The target is a cupin domain-containing protein from Actinomycetota, possibly one domain of a longer chain. The site is a run of strands and loops that offers both hydrophobic side chains and exposed backbone, and the binder is a 113-residue nanobody.

Target sequence: MSDDRKMGAIASRVLFENERIRVWEMKLAPGERSDLHRHDHDYVMIQLDGDKVAADFEPDSQDVFGGADLGRVEGEVAFGNVIFAEKGGIETAINIGQKTFHEFVVELLD

Starting nanobody: DVQLQASGGGSVQAGGSLRLSCVASQNISKIYALGWYRQVPGSQRERVALIYLDSTIYAGSVEGRFTISRDNAKNSIYLQMNNLKPEDSAVYYCRALDFRDYWGQGTQVTVSS

The predicted pose of the binder on its target:
Amino acid sequence: MSDDRKMGAIASRVLFENERIRVWEMKLAPGERSDLHRHDHDYVMIQLDGDKVAADFEPDSQDVFGGADLGRVEGEVAFGNVIFAEKGGIETAINIGQKTFHEFVVELLD
Amino acid sequence: DVQLQASGGGSVQAGGSLRLSCVASQNISKIYALGWYRQVPGSQRERVALIYLDSTIYAGSVEGRFTISRDNAKNSIYLQMNNLKPEDSAVYYCRALDFRDYWGQGTQVTVSS
């Protein structure tokens, strides 16, 4: 009851779901931000297109790296980059590049 | 599995410098999170420095004094520690994380006033 922040979807739209996984599409135009969201499941990001993306982590984001909040983390985008992440992050994704950012996100539900 | 071997600790006077090294048993170029942590007896292990993707993050207490780096060709992670203070005394551990979590055995740093 103490968290007034509005949480949205972790990505743009759901492409597939069964009892084991949920697959999302994330698509951000240059300069576009995702909703602020919380990852309630471990997930895999599979990058398809873009040049540079960032995540702005909230100060109370659960930090699987065992420390103070991460702030902004930036990454170069390349086709076929695959990144596994544990649940608990609270963040906003931002396309900080010049190309449309496009990725699939696979949530691990089991 | 990745094995991590940390070294480079020792005793130094306040204001001095040390460089810690951590050698991985296999290629680290695909590892997206690499870090240095420290622990004093009776306390929780704290993150000192982290390379995560293309970003580096430092604990506020060491920012501007410590520098983390990686050398993929040598499968190594480094921590350059400058202007050391007595409160930096701890056992320092390196860590590598992809979907599995790997820790080195630690190296002692002791800073005398």

Numbering is sequential along each chain and follows no antibody scheme. However plausible they look, all structures and binding effects here are computed, not measured. Each variant is built on the incumbent, the best design so far, and compared with it.

## Leu53Met

Binder Leu53, in CDR2, packs against target Val73 and Ile83. With methionine here, the variant is predicted to outperform the starting design and becomes the incumbent. Met53 keeps target Ile83 and trades Val73 for Gly75. Binder Tyr32 gives up a hydrogen bond to the target's Phe84 backbone but gains contacts with Asn81 and Val82. The flexible, unbranched methionine may fit this surface more easily.

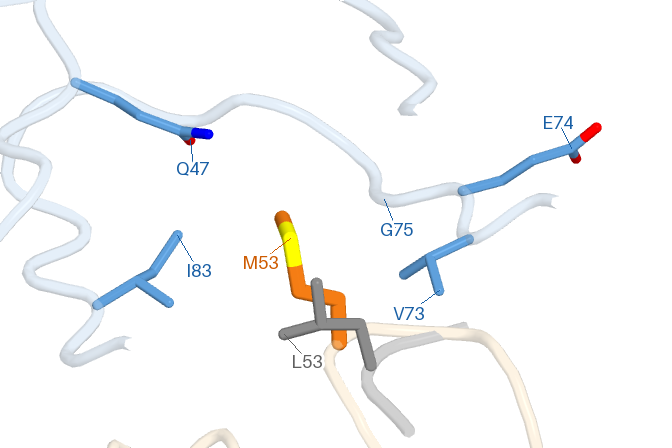
Leu53Met near target Val73, Gly75 and Ile83, with the old side chain gray, the new one orange and target residues blue. Here and below, any dashes link polar atoms that lie close in one sampled model; a bond that most other predictions lack is treated as absent in the text.

## Ala33Pro

Binder Ala33, in CDR1, rests on target Phe65. If proline replaces it, binding is likely to be poorer, so alanine stays. Pro33 still meets Phe65, but binder Tyr32 loses target Asn81 and Val82 while binder Ile31 picks them up. In this setting, proline's constrained backbone seems to reposition the loop unhelpfully.

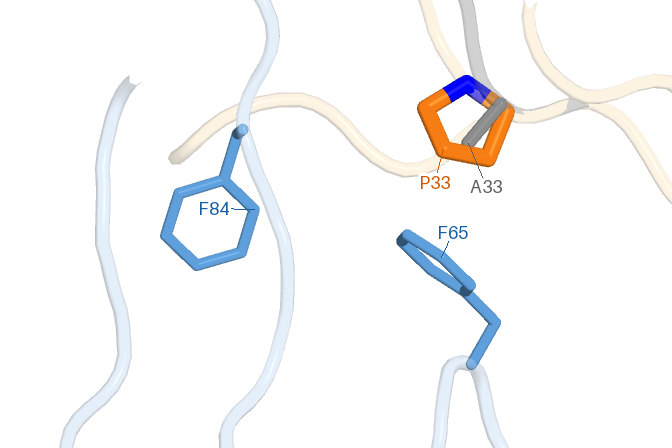
Ala33Pro with target Phe65 and Phe84.

## Ser55Tyr

Binder Ser55, in CDR2, touches target Val73 and hydrogen-bonds to the Glu74 backbone. Tyrosine brings a large predicted loss of affinity and is dropped. No reliable binding arrangement emerges, perhaps because a ring cannot fit where serine sits close against the strand.

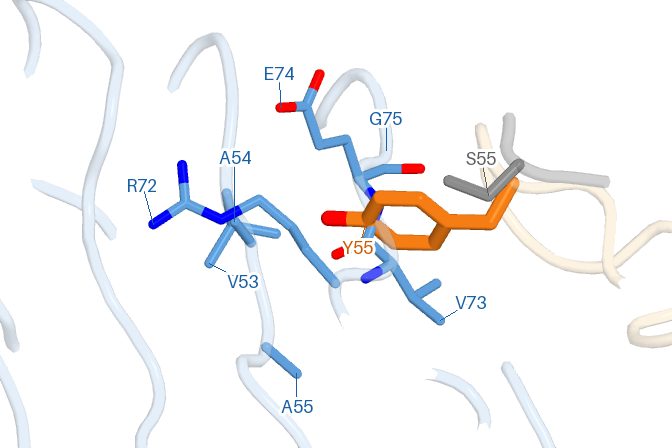
Ser55Tyr laid onto the earlier pose, beside target Val73, Glu74 and Gly75.

## Ala33Pro and Leu97Gly

Binder Ala33 contacts target Phe65, while Leu97, in CDR3, contacts target Phe65, Phe84 and Glu86. The pair is predicted to outperform the incumbent by a wide margin, and both swaps are carried forward.

The binder shifts. Pro33 now lies against both phenylalanines, and Gly97 only grazes Phe84. Binder Lys30 gains hydrogen bonds to the backbone of target Phe79 and Val82, although binder Tyr37 loses its bond to the Phe65 backbone. Removing leucine may make room for CDR1 to settle along the strand. Proline alone was unfavorable, but glycine is never tested alone, so the credit belongs to the pair.

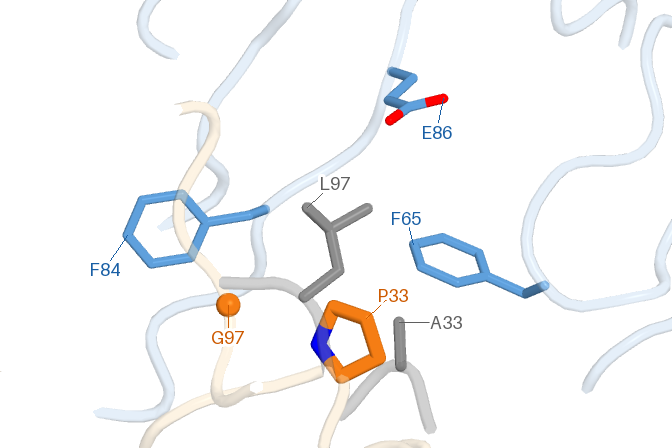
Ala33Pro and Leu97Gly with target Phe65, Phe84 and Glu86.

## Tyr32Leu and Asp54Asn

Binder Tyr32, in CDR1, packs against target Asn81 and Ile83 and pairs its backbone with Val82 and Phe84. Binder Asp54, in CDR2, contacts target Gly75 and Glu76 and hydrogen-bonds to the latter's backbone. If both swaps are made, binding is likely to be much poorer, and neither is kept. Leu32 retains the backbone pairing but misses Asn81, while Asn54 only brushes the target. Either loss could be responsible.

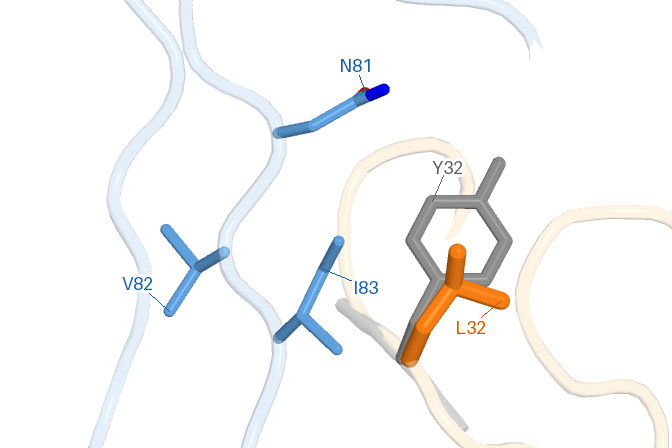
Tyr32Leu with target Asn81, Val82 and Ile83.

## Tyr52Trp and Ser55Val

In CDR2, binder Tyr52 lies against target Phe65, Val73 and Ile83, and Ser55 bonds to the target's Glu74 backbone. Predicted affinity falls sharply, so the incumbent stands. The binder moves, bringing both new side chains to target Phe104. Extra bulk or the missing serine hydroxyl may disfavor the earlier fit.

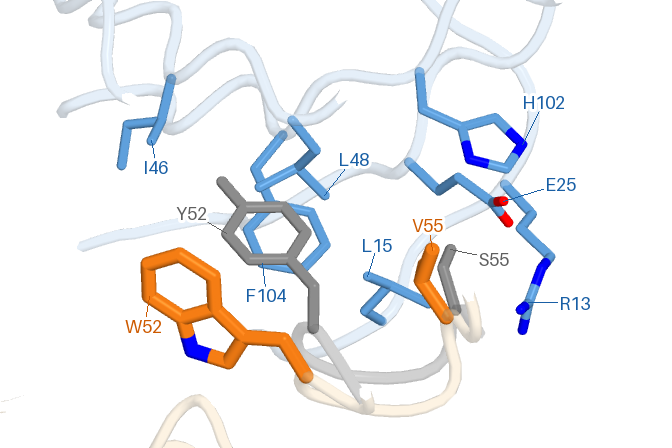
Tyr52Trp and Ser55Val near target Glu25 and Phe104, with the old binder laid onto the new pose.

## Pro33Leu and Asp54Asn

Binder Pro33 touches target Phe65 and Phe84, and Asp54 sits against target Gly75 and Glu76. This variant is predicted to underperform the incumbent badly and is set aside. Its placement is uncertain. Leucine might crowd the phenylalanines, but the two swaps cannot be separated.

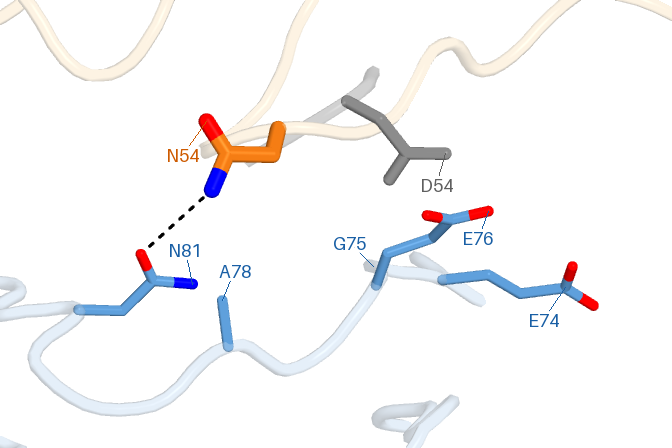
Asp54Asn with target Glu74, Gly75 and Glu76.

## Asp98Ile

Binder Asp98, in CDR3, makes only glancing contact with target Phe84. With isoleucine, binding is likely to be comparable, and the incumbent keeps aspartate. Ile98 finds no lasting partner, which suggests that this side chain contributes little. Elsewhere, binder Tyr37 gains contacts with target Phe65 and Gly66, while binder Ile57 loses Phe65 and Leu70.

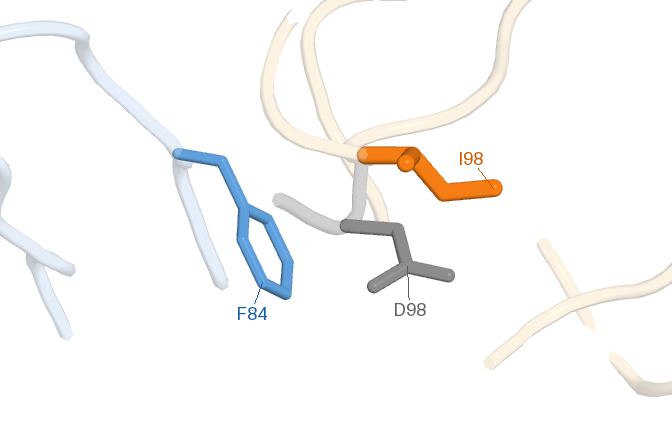
Asp98Ile beside target Phe84.

## Tyr32Leu and Tyr52His

Binder Tyr32 covers target Asn81 and Ile83, and Tyr52 covers target Phe65, Val73 and Ile83. The result is a large predicted affinity loss, and both tyrosines stay. The model cannot place the binder with confidence. Shrinking two side chains that share Ile83 plausibly removes too much packing.

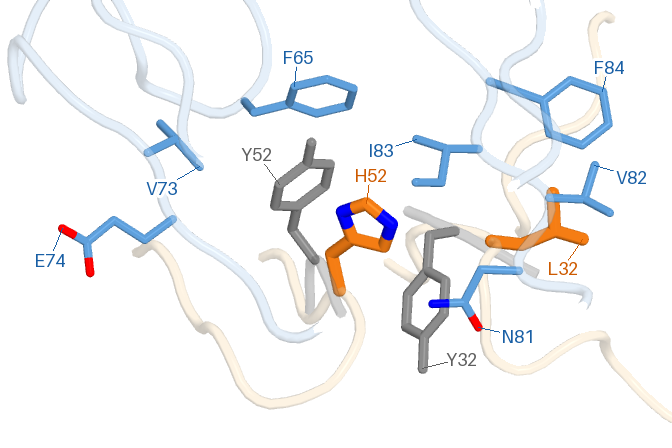
Tyr32Leu and Tyr52His laid onto the earlier pose, near target Phe65, Val73, Asn81 and Ile83.

## Tyr32Asn

This swap isolates binder Tyr32, which packs against target Asn81 and Ile83. The variant is predicted to fall far short of the incumbent and is discarded. Asn32 keeps the backbone bonds and the Ile83 contact but loses Asn81, and binder Ile31 leaves target Val82. Backbone pairing is apparently not enough without the broad tyrosine side chain.

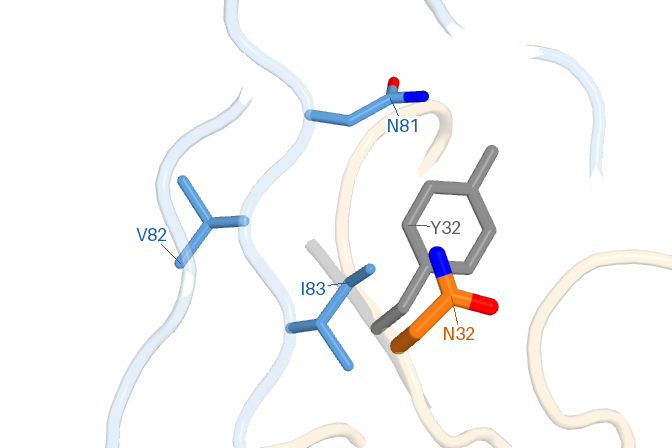
Tyr32Asn with target Asn81, Val82 and Ile83.

## Tyr32Ile and Met53Thr

Binder Tyr32 and Met53 both touch target Ile83, with the former also reaching Asn81 and the latter Gly75. If both are swapped, binding is likely to be far poorer, so the incumbent remains. No dependable pose is found. These shorter, beta-branched side chains may lack the reach of the originals, though neither is tested alone.

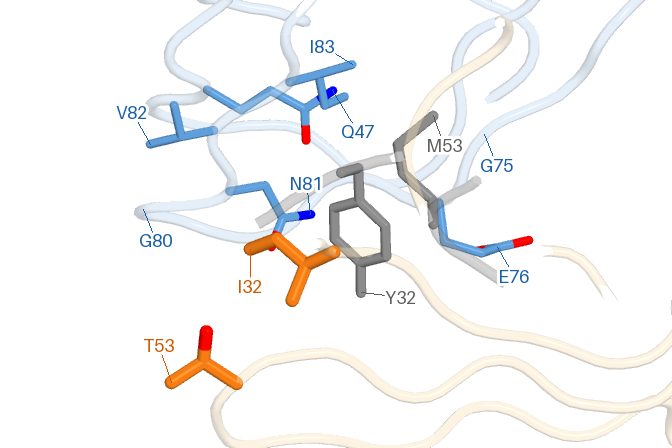
Tyr32Ile and Met53Thr with target Gly75, Asn81 and Ile83.

## Phe99Asn

Binder Phe99, in CDR3, nestles among target Asp42, Tyr43, Val44, Phe84, Ala85, Glu86 and Leu108. Asparagine gives a steep drop in predicted affinity and is not adopted. Asn99 holds no consistent contact, and CDR1 also loses packing. A small polar amide probably cannot replace a ring in this largely hydrophobic niche, even though binder Arg47 gains a salt bridge to target Glu86.

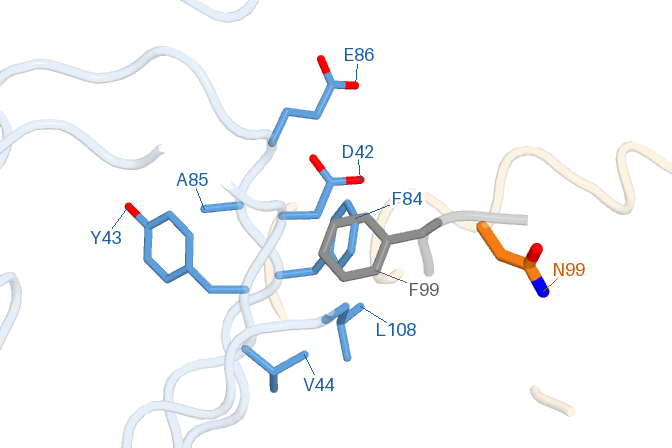
Phe99Asn with target Tyr43, Val44, Phe84 and Leu108.

## Tyr32Met

Here a flexible hydrophobic chain replaces binder Tyr32, the ring against target Asn81 and Ile83. It is predicted to underperform the incumbent heavily, so tyrosine stays. Like asparagine, Met32 preserves the backbone pairing and Ile83 contact but misses Asn81, and binder Ile31 loses packing. Since polar and nonpolar replacements both fare poorly, tyrosine's shape or hydroxyl seems to matter.

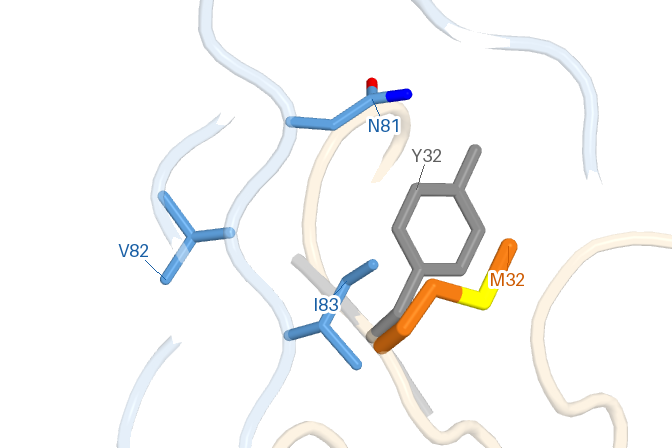
Tyr32Met with target Asn81, Val82 and Ile83.

## Tyr32Trp and Tyr52Asn

Binder Tyr32 lies along the target strand from Asn81 to Phe84, and Tyr52 spans target Phe65, Val73 and Ile83. With these swaps, binding is likely to be much weaker, and the variant is dropped. No convincing complex forms in the model. Tryptophan may be too large, or asparagine may leave the hydrophobic patch uncovered.

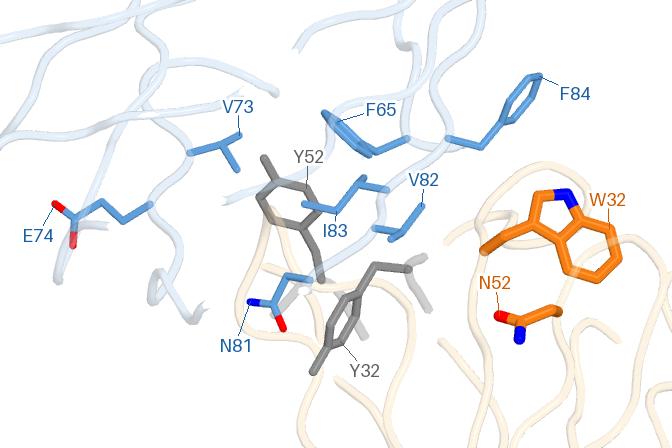
Tyr32Trp and Tyr52Asn laid onto the earlier pose, near target Phe65, Val73, Asn81 and Ile83.

## Asp54Lys

Binder Asp54 hydrogen-bonds to the backbone of target Glu76 while sitting near its negative side chain. Reversing the charge causes a large predicted affinity loss, so aspartate stays. The binder adopts a different pose, with Lys54 against target Val64 and Phe65 and salt-bridged to Glu86. Aspartate's short reach and backbone bond may be worth more than relief from repulsion.

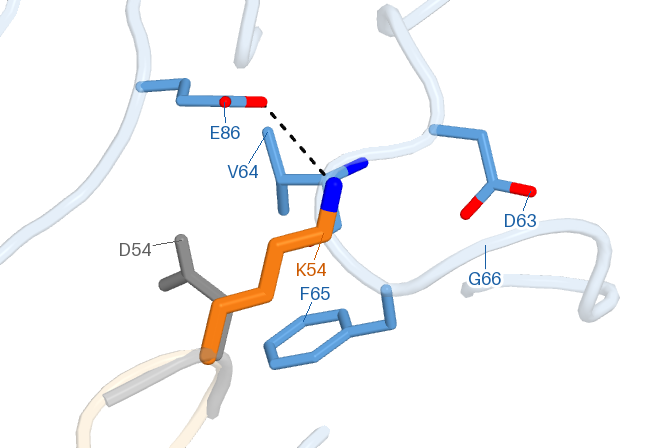
Asp54Lys near target Val64, Phe65 and Glu86, with the old binder laid onto the new pose.

## Lys30Gly and Gly97Leu

Binder Lys30, in CDR1, touches target Gly80 and bonds to the backbone of Phe79 and Val82, while Gly97 skims target Phe84. The pair is predicted to trail the incumbent by far and is not kept. Gly30 retains only the Val82 bond. Leu97 packs against Phe84, but binder Ile31 loses that residue and Val82. Leucine may crowd CDR1, though losing lysine could also explain the result.

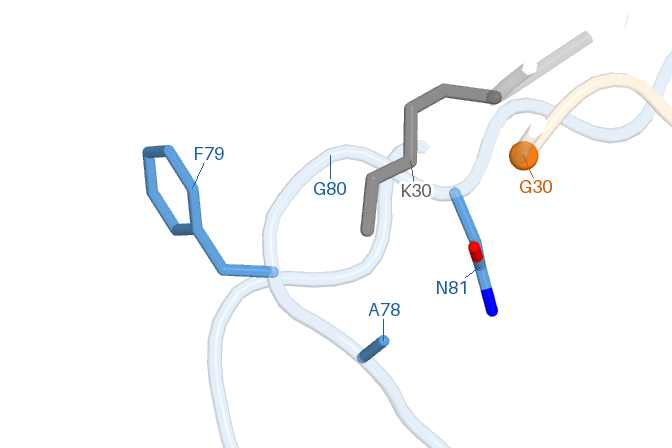
Lys30Gly with target Phe79, Gly80 and Asn81.

## Lys30Glu and Tyr32Phe

Binder Lys30 and Tyr32 together hold the target stretch from Phe79 to Phe84. If both are swapped, binding is likely to be far poorer, and the incumbent stands. The binder's position is unresolved. Glutamate cannot donate a side-chain hydrogen bond as lysine can, and phenylalanine lacks the hydroxyl, so either may contribute.

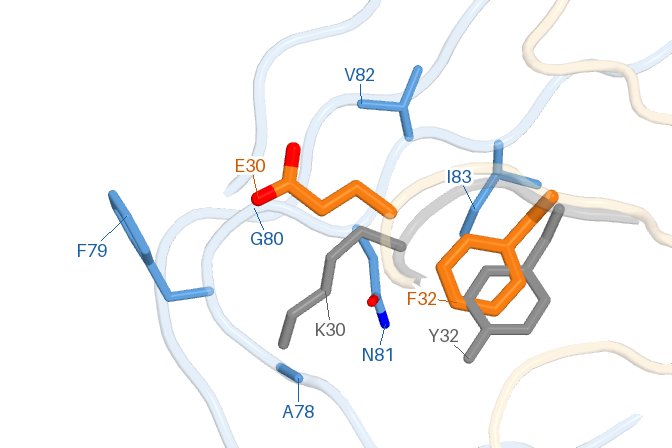
Lys30Glu and Tyr32Phe laid onto the earlier pose, beside target Phe79, Gly80, Asn81 and Ile83.

## What the target wants

The best design overall carries Ala33Pro, Leu53Met and Leu97Gly. It is predicted to bind far better than the starting nanobody, with a confidently modelled interface.

Final nanobody: DVQLQASGGGSVQAGGSLRLSCVASQNISKIYPLGWYRQVPGSQRERVALIYMDSTIYAGSVEGRFTISRDNAKNSIYLQMNNLKPEDSAVYYCRAGDFRDYWGQGTQVTVSS

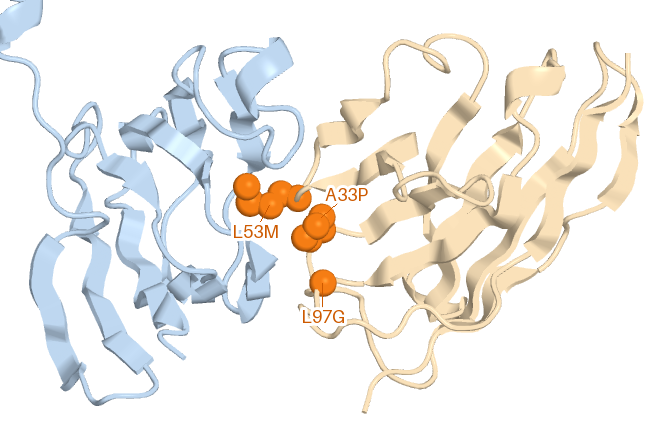
The final complex, with the target pale blue, the binder pale orange and side chains that differ from the start as orange spheres.

The predictions favor a CDR1 that pairs its backbone with target Val82 and Phe84, with tyrosine at binder position 32 covering Asn81 and Ile83. They also favor a large hydrophobic ring at binder position 99, against target Tyr43, Val44, Phe84 and Leu108. Single swaps support both choices.

In CDR2, the favored residues are methionine at 53, against target Gly75 and Ile83, and short hydrogen-bonding side chains, Asp54 and Ser55, along the target backbone from Glu74 to Glu76. Rigid Pro33 is favored together with the minimal Gly97. Binder Lys30, which bonds to the target's Phe79 backbone, and Tyr52, on the patch around target Phe65, also look worth keeping, although they are only ever changed in pairs. Position 98 appears tolerant.

The predictions argue against replacing Tyr32, putting a small polar residue at 99, adding bulk at 55, or placing lysine at 54 merely because a target glutamate is nearby.